Designing a nanobody against a fructose phosphotransferase

How do you cover a protein surface that is partly oily and partly charged? Here, valine and methionine side chains sit beside a histidine, a glutamate and an arginine, and a binder has to bury the nonpolar groups without stranding the polar ones. The target is protein-N(pi)-phosphohistidine--D-fructose phosphotransferase, possibly a single domain of it, and the binder is a 119-residue nanobody. Nothing here has been assayed: all structures and effects on binding are computer predictions.

Target sequence: MKIVGVAACITGVAHTYMAQEAIEQECKKRGYDVKVETQGGMGIENELSEDEIAEADVVILAIAIGIEGVERFEDKEDAGLVISLNPAEVVRDPAAIIDRAEKLAS

Starting nanobody: QVQLVESGGGLVQPGGSLRLSCAASGSISSMDFLGWYRQAPGEQRESVASMLRSGTTHYADSVKGRFTISRDNAKNTVALQMNSLKPEDTAVYYCHAVRLLGDGLVYYWGQGTQVTVSS

The two are predicted to dock like this:
């Protein structure tokens, strides 16, 4: 299974990096391919390409603010393959979020 | 309740080095995020370096290759080694930690230590 995500938060980098790590660690634990872009006080890091988004089975938007390039995800959203939530929700229970991703892709 | 106290600040010439230390009154190994922030007069506080529970580190572009964050779980300290200091590094430096407790996040800040880089 291939998962891509974006983590973004208003209040500095802590929630952003914590959410990125939570998604990545849970995906690696399950043997999934994962890439999480961050958008925050240090700009865009680990940016997703169009091909990476197209190849993904599910998109996770762990965001508390509007993000740059949200239109990149329009096709996945139309297909019902996007999960949107706050970064803090991901940090609290990353396993539950990846469980939701598995159900969407099945 | 965890308290954070920074030390190691001071006056240094351009090109010099300083090592900041942050002592915690509670367990630092239980933190989900450890970081150093800085604030110059009239500026917003900005992230300088961070370390996640996994040991993964992140650095601002302006300090990459010059600054190193580290932790010592046995001494309950987090440190910032600052090399090749520049006048623009002049700021108050703050130690920061975040921990997930139950369904909430708990934030800790130190009171800061002044770093001045000047000839």
């Amino acid at each position: 299974m291939k998962i891509v995500g974006v983590a973004a938060c208003i209040t500095g980098v802590a929630h952003t990096y914590m959410a990125q790590e939570a998604i990545e660690q849970e995906c690696k634990k399950r043997g999934y391919d994962v890439k999480v872009e961050t958008q925050g006080g240090m700009g865009i890091e680990n940016e997703l390409s169009e091909d990476e988004i197209a190849e993904a089975d599910v998109v996770i938007l762990a965001i508390a603010i509007g993000i740059e390039g949200v239109e990149r995800f329009e096709d996945k959203e139309d297909a019902g393959l996007v999960i949107s939530l706050n970064p803090a929700e991901v940090v609290r229970d990353p396993a539950a979020i990846i469980d939701r991703a598995e159900k969407l892709a099945s | 309740q965890v308290q954070l106290v920074e030390s190691g600040g001071g006056l240094v010439q351009p090109g010099g080095s300083l090592r900041l230390s942050c002592a915690a009154s509670g367990s630092i190994s239980s933190m989900d995020f450890l970081g150093w922030y800085r604030q110059a007069p009239g500026e917003q506080r900005e992230s300088v370096a961070s370390m996640l529970r996994s040991g993964t580190t992140h650095y601002a572009d302006s300090v990459k290759g010059r600054f190193t964050i580290s932790r010592d779980n046995a001494k309950n300290t987090v440190a910032l080694q600052m090399n090749s200091l520049k006048p623009e590094d002049t700021a108050v430096y703050y130690c920061h930690a975040v921990r997930l407790l139950g369904d909430g996040l708990v934030y800790y800040w130190g009171q800061g230590t002044q770093v001045t880089v000047s000839s």

Numbering is sequential along each chain, rather than by an antibody scheme. At the start, the nanobody's CDR1 loop places D32 and F33 against target M18, while framework S47 touches target V13. CDR2 meets target Y17, M18 and E21, and CDR3 reaches target H15, M18, V91 and R92. Every mutation is in the nanobody, and each variant is built from and compared with the best design so far, called the template.

What's the binding verdict on F33->Y in CDR1, together with S50->L and S54->T in CDR2?

Result: Unfavorable, with weaker binding predicted. In the template, F33 packs on target V13, A14 and M18, S50 grazes target Y17, and S54 hydrogen-bonds to target E21. The variant has no reliable pose, so its contacts are unknown. A hydroxyl at 33 may suit that oily patch poorly, but any of the mutations could be responsible.

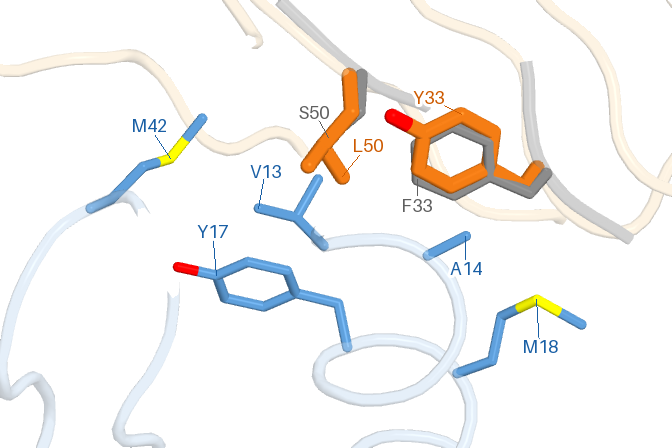
F33->Y and S50->L near target V13, A14, Y17, M18 and M42, with old side chains gray, new ones orange and target residues blue. Here and below, any dashes link polar atoms that lie close in one sampled model; only those that persist from model to model count as bonds in the text.

If the H58->S variant were made, would it lose its grip on the target?

Result: Yes, its predicted grip loosens sharply. H58, in CDR2, rests against the ring of target Y17, and with serine the model cannot place the nanobody confidently. Serine is probably too small to replace the broad, flat surface of histidine.

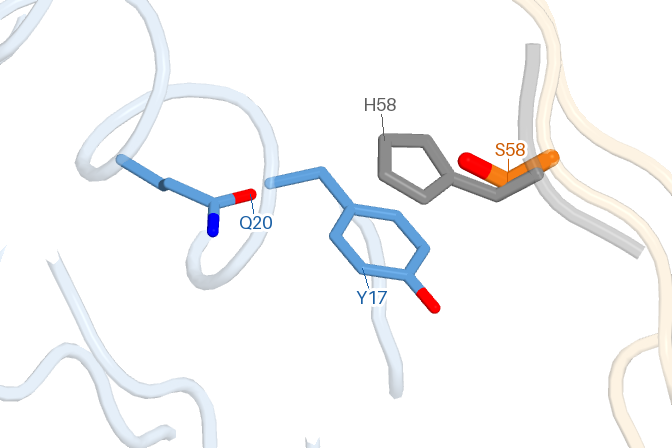
H58->S beside target Y17 and Q20.

How is S54->N expected to bind relative to the template?

Result: Likely impaired. The hydrogen bond from S54 to target E21 gives way to an uncertain binding mode. Asparagine can also donate hydrogen bonds, but its longer reach may not match a geometry that suits a small hydroxyl.

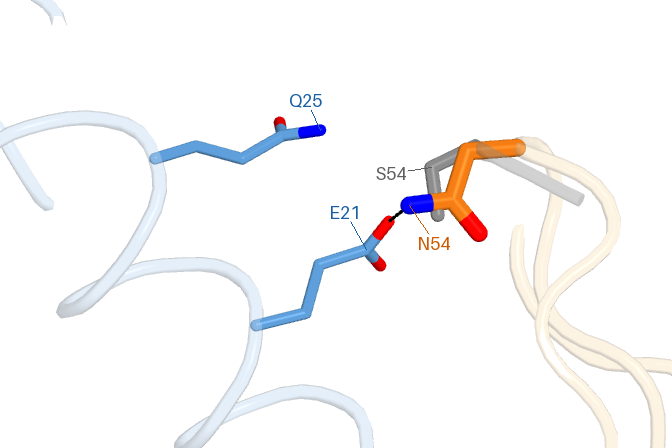
S54->N with target E21 and Q25.

What is the predicted binding consequence of L100->W?

Result: Decline. L100, in CDR3, packs against target V91 and R92, and the tryptophan variant yields no dependable pose. Both side chains are hydrophobic, so the trouble may be the size and rigidity of the indole ring.

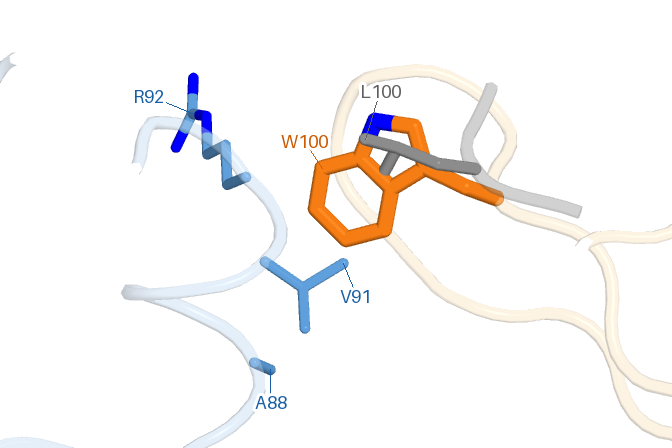
L100->W near target A88, V91 and R92.

Is pairing F33->W with L52->Y harmful or helpful?

Result: Very harmful, the model suggests. F33 and L52 both touch target M18, and L52, in CDR2, also lies against target Y17 and E21. Enlarging both leaves no convincing complex. Crowding around the methionine is plausible, though the two effects cannot be separated.

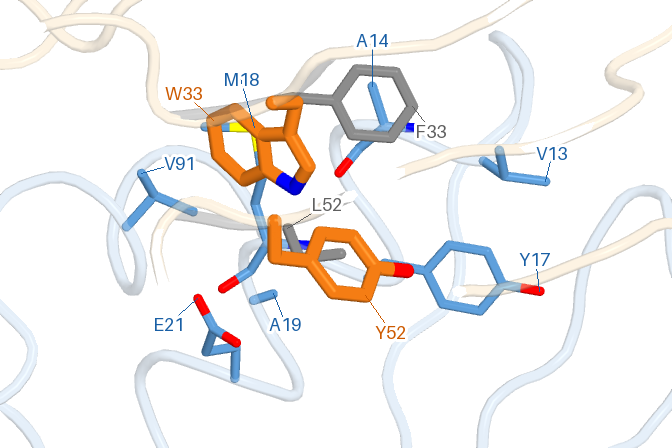
L52->Y and F33->W overlaid on the template's pose, with target residues including V13, Y17, M18 and E21.

Does L52->D make a better, worse or equivalent binder?

Result: A much worse binder, by prediction. Where leucine covers target Y17, M18 and E21, aspartate gives no trustworthy pose. It probably sacrifices nonpolar packing while bringing a negative charge close to the target's glutamate.

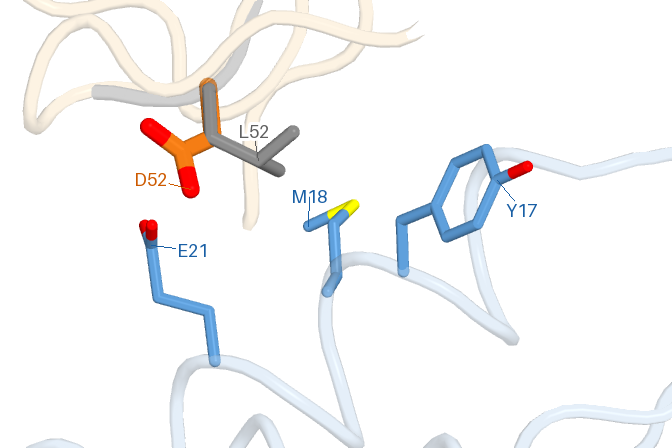
L52->D overlaid on the template's pose, with target Y17, M18 and E21.

What's the verdict on L52->S with L100->E?

Result: Strongly unfavorable, with far weaker binding expected. This removes the leucine on target Y17, M18 and E21 along with the one on target V91 and R92, and no clear pose emerges. Glutamate could in principle pair with R92, but lost hydrophobic packing at either position may outweigh that.

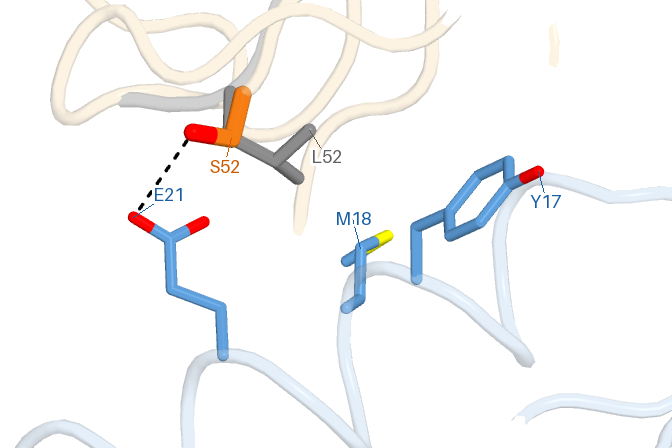
L52->S beside target Y17, M18 and E21.

Would R99->L with G104->E, both in CDR3, loosen the nanobody's hold?

Result: No, the predicted hold tightens, and this becomes the template. Neither position makes steady contact with the target, before or after. Elsewhere, nanobody A60 now packs on target M42, and the backbone of nanobody D103 hydrogen-bonds to target R92. The pair may act through the loop's shape or its more negative charge, but neither mutation can be credited alone.

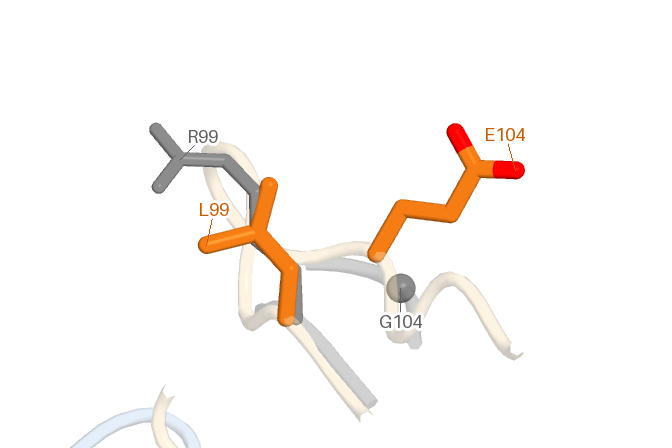
R99->L and G104->E, with no target residue close enough to draw.

What outcome is expected for D103->Q, relative to the template?

Result: Likely comparable, so D103 stays. This CDR3 position hydrogen-bonds to target R92 through its backbone, and glutamine does the same. Since the side chain does not supply that bond, it makes sense that removing its charge matters little here.

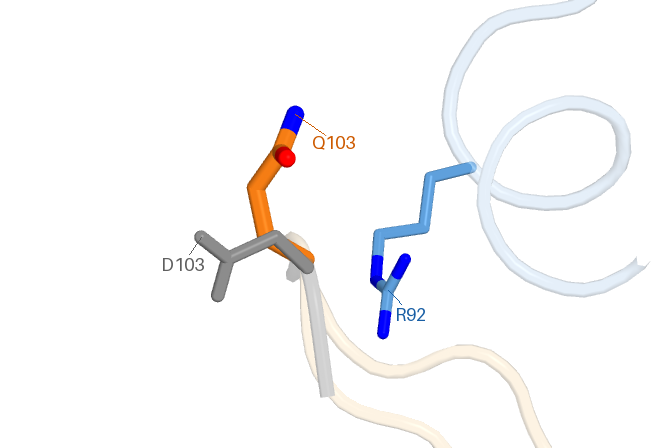
D103->Q next to target R92.

What does H58->I do to predicted binding, in brief?

Result: A steep decline. The template has H58 against target Y17, whereas the isoleucine variant has no settled pose. Hydrophobicity alone seems insufficient, perhaps because a branched side chain cannot meet tyrosine as a flat ring does.

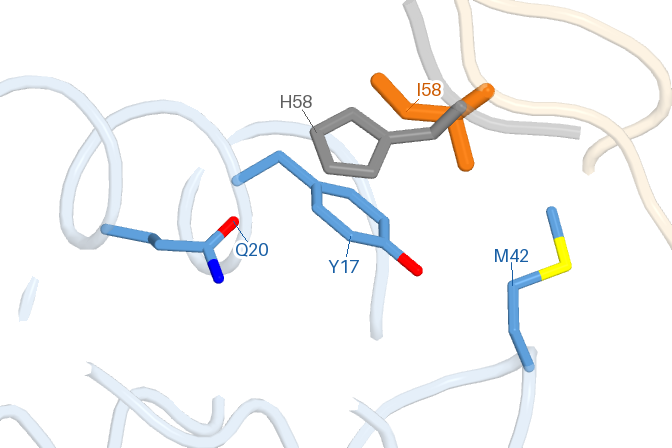
H58->I among target Y17, Q20 and M42.

Is H58->Y harmful or helpful?

Result: Harmful, according to the model, though less so than serine or isoleucine. Tyrosine keeps the packing on target Y17 and adds a hydrogen bond to target Q20. The retained packing fits a preference for flat side chains, but the contacts do not explain why histidine still does better.

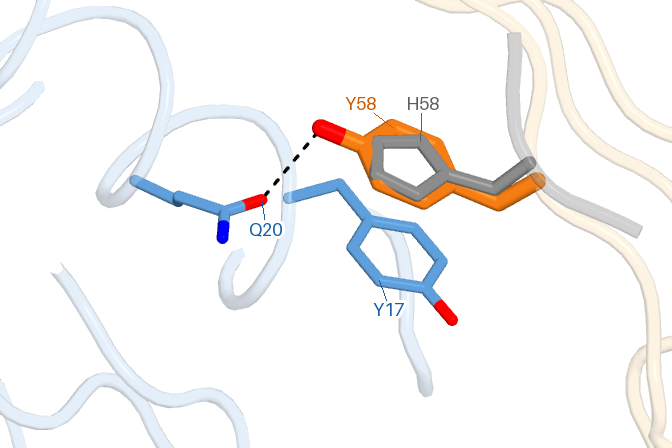
H58->Y with target Y17 and Q20.

Do S54->Q, H58->M and L105->W together give a better, worse or equivalent binder?

Result: A far worse binder is predicted. In the template, S54 hydrogen-bonds to target E21, H58 meets target Y17, and L105, in CDR3, packs on target H15. The variant cannot be positioned with confidence. Positions 54 and 58 have already proved sensitive, so this says little about tryptophan at 105.

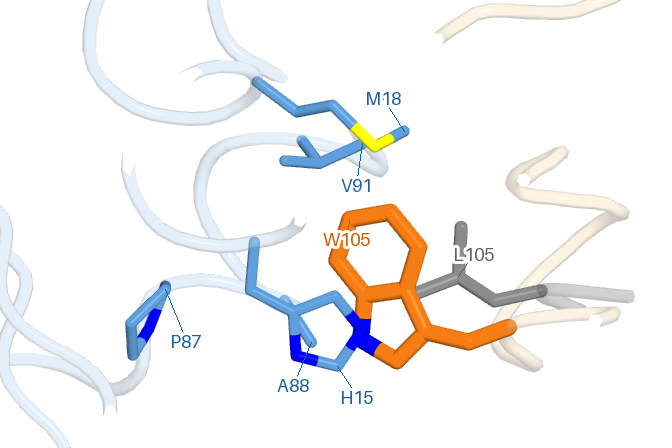
L105->W overlaid on the template's pose, with target H15, M18, P87, A88 and V91.

What's the binding verdict on F33->L?

Result: Indifferent, with no real change predicted, and F33 stays. Phenylalanine touches target V13, A14 and M18, while leucine keeps only A14. Nanobody S47 shifts from target V13 to M42, and V98 from target M18 to A14. Nanobody L100 loses target R92, but T56 gains a hydrogen bond to target E21. The interface appears to compensate for the smaller hydrophobe by rearranging.

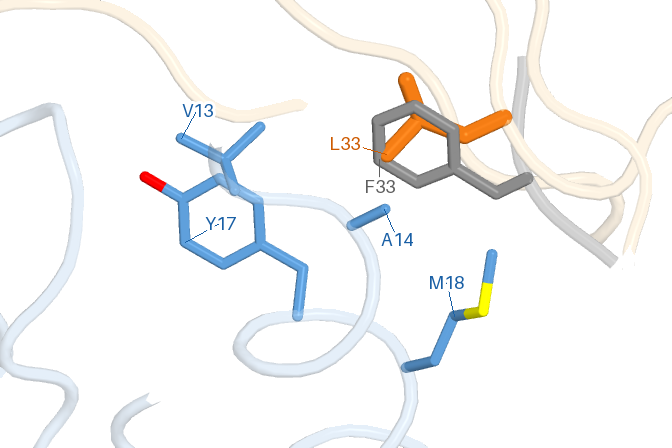
F33->L near target V13, A14, Y17 and M18.

If Y107->D were made in CDR3, would the nanobody lose grip?

Result: No, its modelled grip tightens, making this the new template. Tyrosine both packs on and hydrogen-bonds to target H15, and aspartate keeps just the hydrogen bond. A compact carboxylate may be the better partner for histidine.

The surroundings shift too. Framework Y37 gains a hydrogen bond to the backbone of target V13, and nanobody T56 gains one to target E21. Nanobody D103 trades its backbone bond to target R92 for packing, and A60 leaves target M42. The benefit may therefore come partly from how the whole nanobody sits.

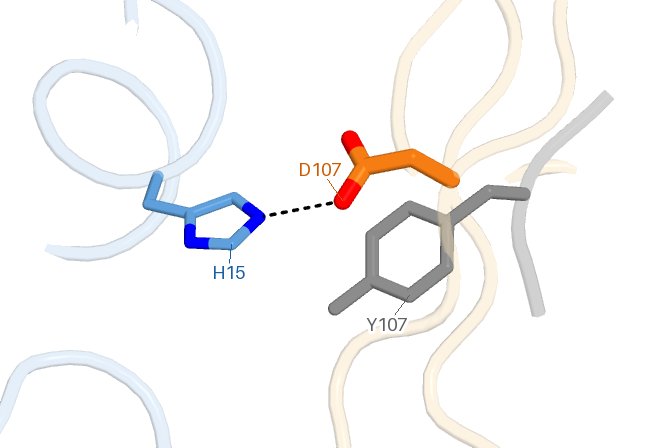
Y107->D beside target H15.

How are L52->I, H58->R and L100->F together expected to compare with the template?

Result: Likely much impaired. R58 keeps the packing on target Y17, hydrogen-bonds to Q20 and forms a salt bridge with E21. F100 adds target A88 to V91 and R92. Nanobody D103 regains its backbone bond to target R92, and L105 reaches target M18. However, I52 retains only target E21, losing Y17 and M18, and nanobody S47 leaves target V13. That lost packing may outweigh the gains, though no single mutation is isolated.

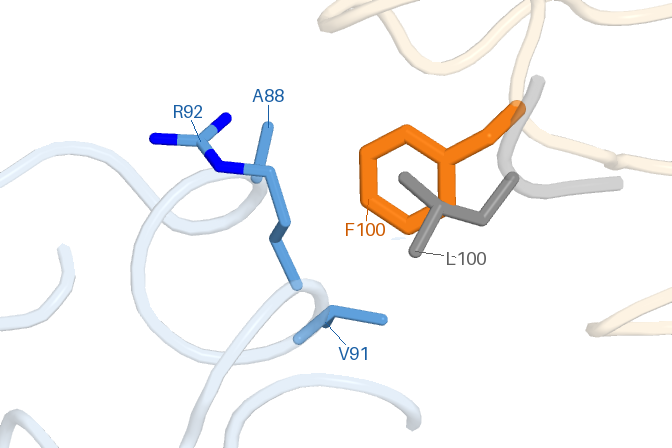
L100->F with target A88, V91 and R92.

Briefly, what is the predicted consequence of L52->I with D107->Y?

Result: A large decline. I52 touches target Y17 and E21 but again misses M18. The restored Y107 packs on and hydrogen-bonds to target H15. Nanobody F33 picks up target V13 and H58 picks up M42, while the hydrogen bonds from nanobody Y37 and T56 disappear, as does D103's packing on target R92. Undoing the aspartate probably explains part of the drop, and isoleucine, which branches closer to the backbone than leucine, may add to it.

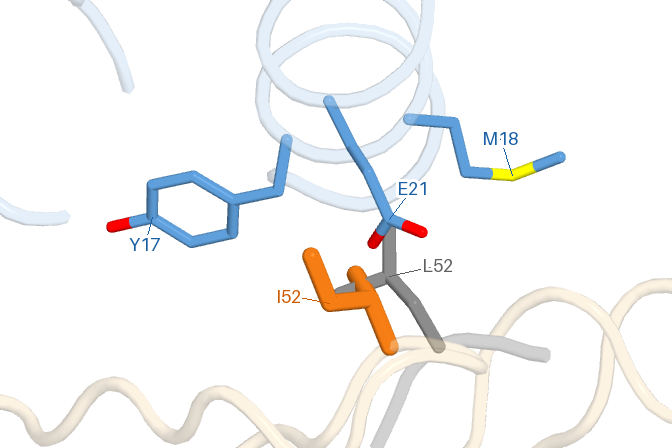
L52->I near target Y17, M18 and E21.

Are I28->D and L34->M in CDR1, plus V98->T in CDR3, harmful or helpful?

Result: Helpful, in the prediction, and all three are kept. Positions 28 and 34 have no steady target contact in either form, and threonine at 98 packs on target M18 just as the similarly shaped valine does. Nearby, nanobody F33 gains packing on target V13, Y37 on G12, and D107 on H15. A subtle adjustment of the loops is plausible, but which mutation drives it is unknown.

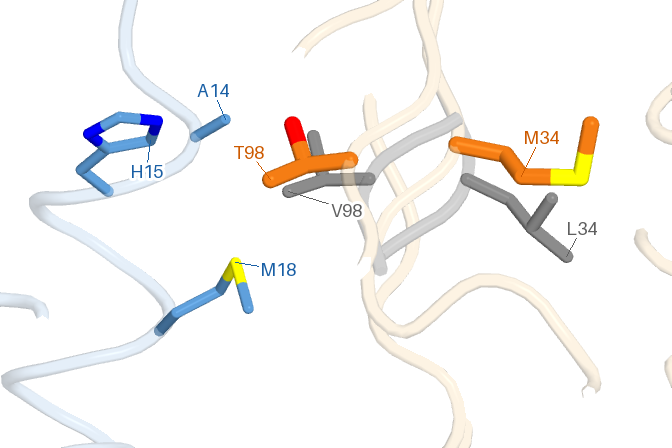
V98->T and L34->M with target A14, H15 and M18.

That variant is the best overall, carrying I28->D, L34->M, V98->T, R99->L, G104->E and Y107->D. It is predicted to bind far better than the starting nanobody, with moderate confidence in the modelled interface.

Final nanobody: QVQLVESGGGLVQPGGSLRLSCAASGSDSSMDFMGWYRQAPGEQRESVASMLRSGTTHYADSVKGRFTISRDNAKNTVALQMNSLKPEDTAVYYCHATLLLGDELVDYWGQGTQVTVSS

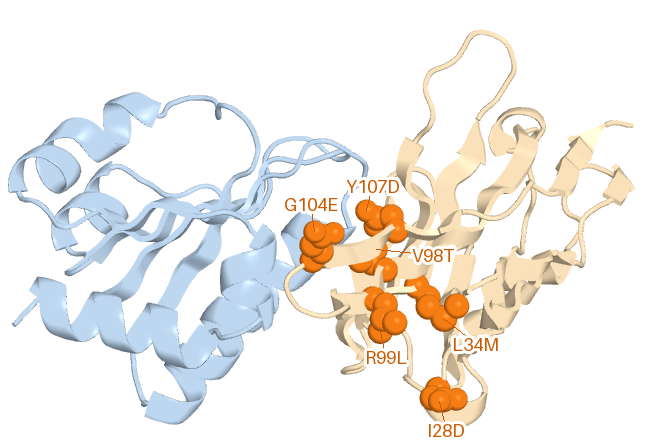
The final complex, with the target pale blue, the nanobody pale orange and side chains that differ from the start as orange spheres.

So what does this target want? The predictions favor nonpolar cover over target V13, A14 and M18, with phenylalanine or leucine at nanobody position 33, leucine at 52, and D32 and T98 alongside. They favor histidine at 58 against target Y17, and leucine at 100 against target V91 and R92. In the final model, nanobody L105 also covers target H15, A88 and V91.

Around this packing, the favored polar partners are mostly small: nanobody S54 and T56 for target E21, and D107 for target H15. Framework Y37 bonds to the backbone of target V13, and D103 ends up in a salt bridge with target R92, although its charge seemed dispensable earlier. Changes outside the direct contacts are worth exploring too.

The predictions argue against charge at 52, asparagine at 54, tryptophan at 100, and swapping H58 for serine, isoleucine or tyrosine. Every variant that replaces L52 fares far worse, though most carry other mutations. They also caution against judging a mutation by its new contacts alone, since an added hydrogen bond or salt bridge can accompany weaker predicted binding.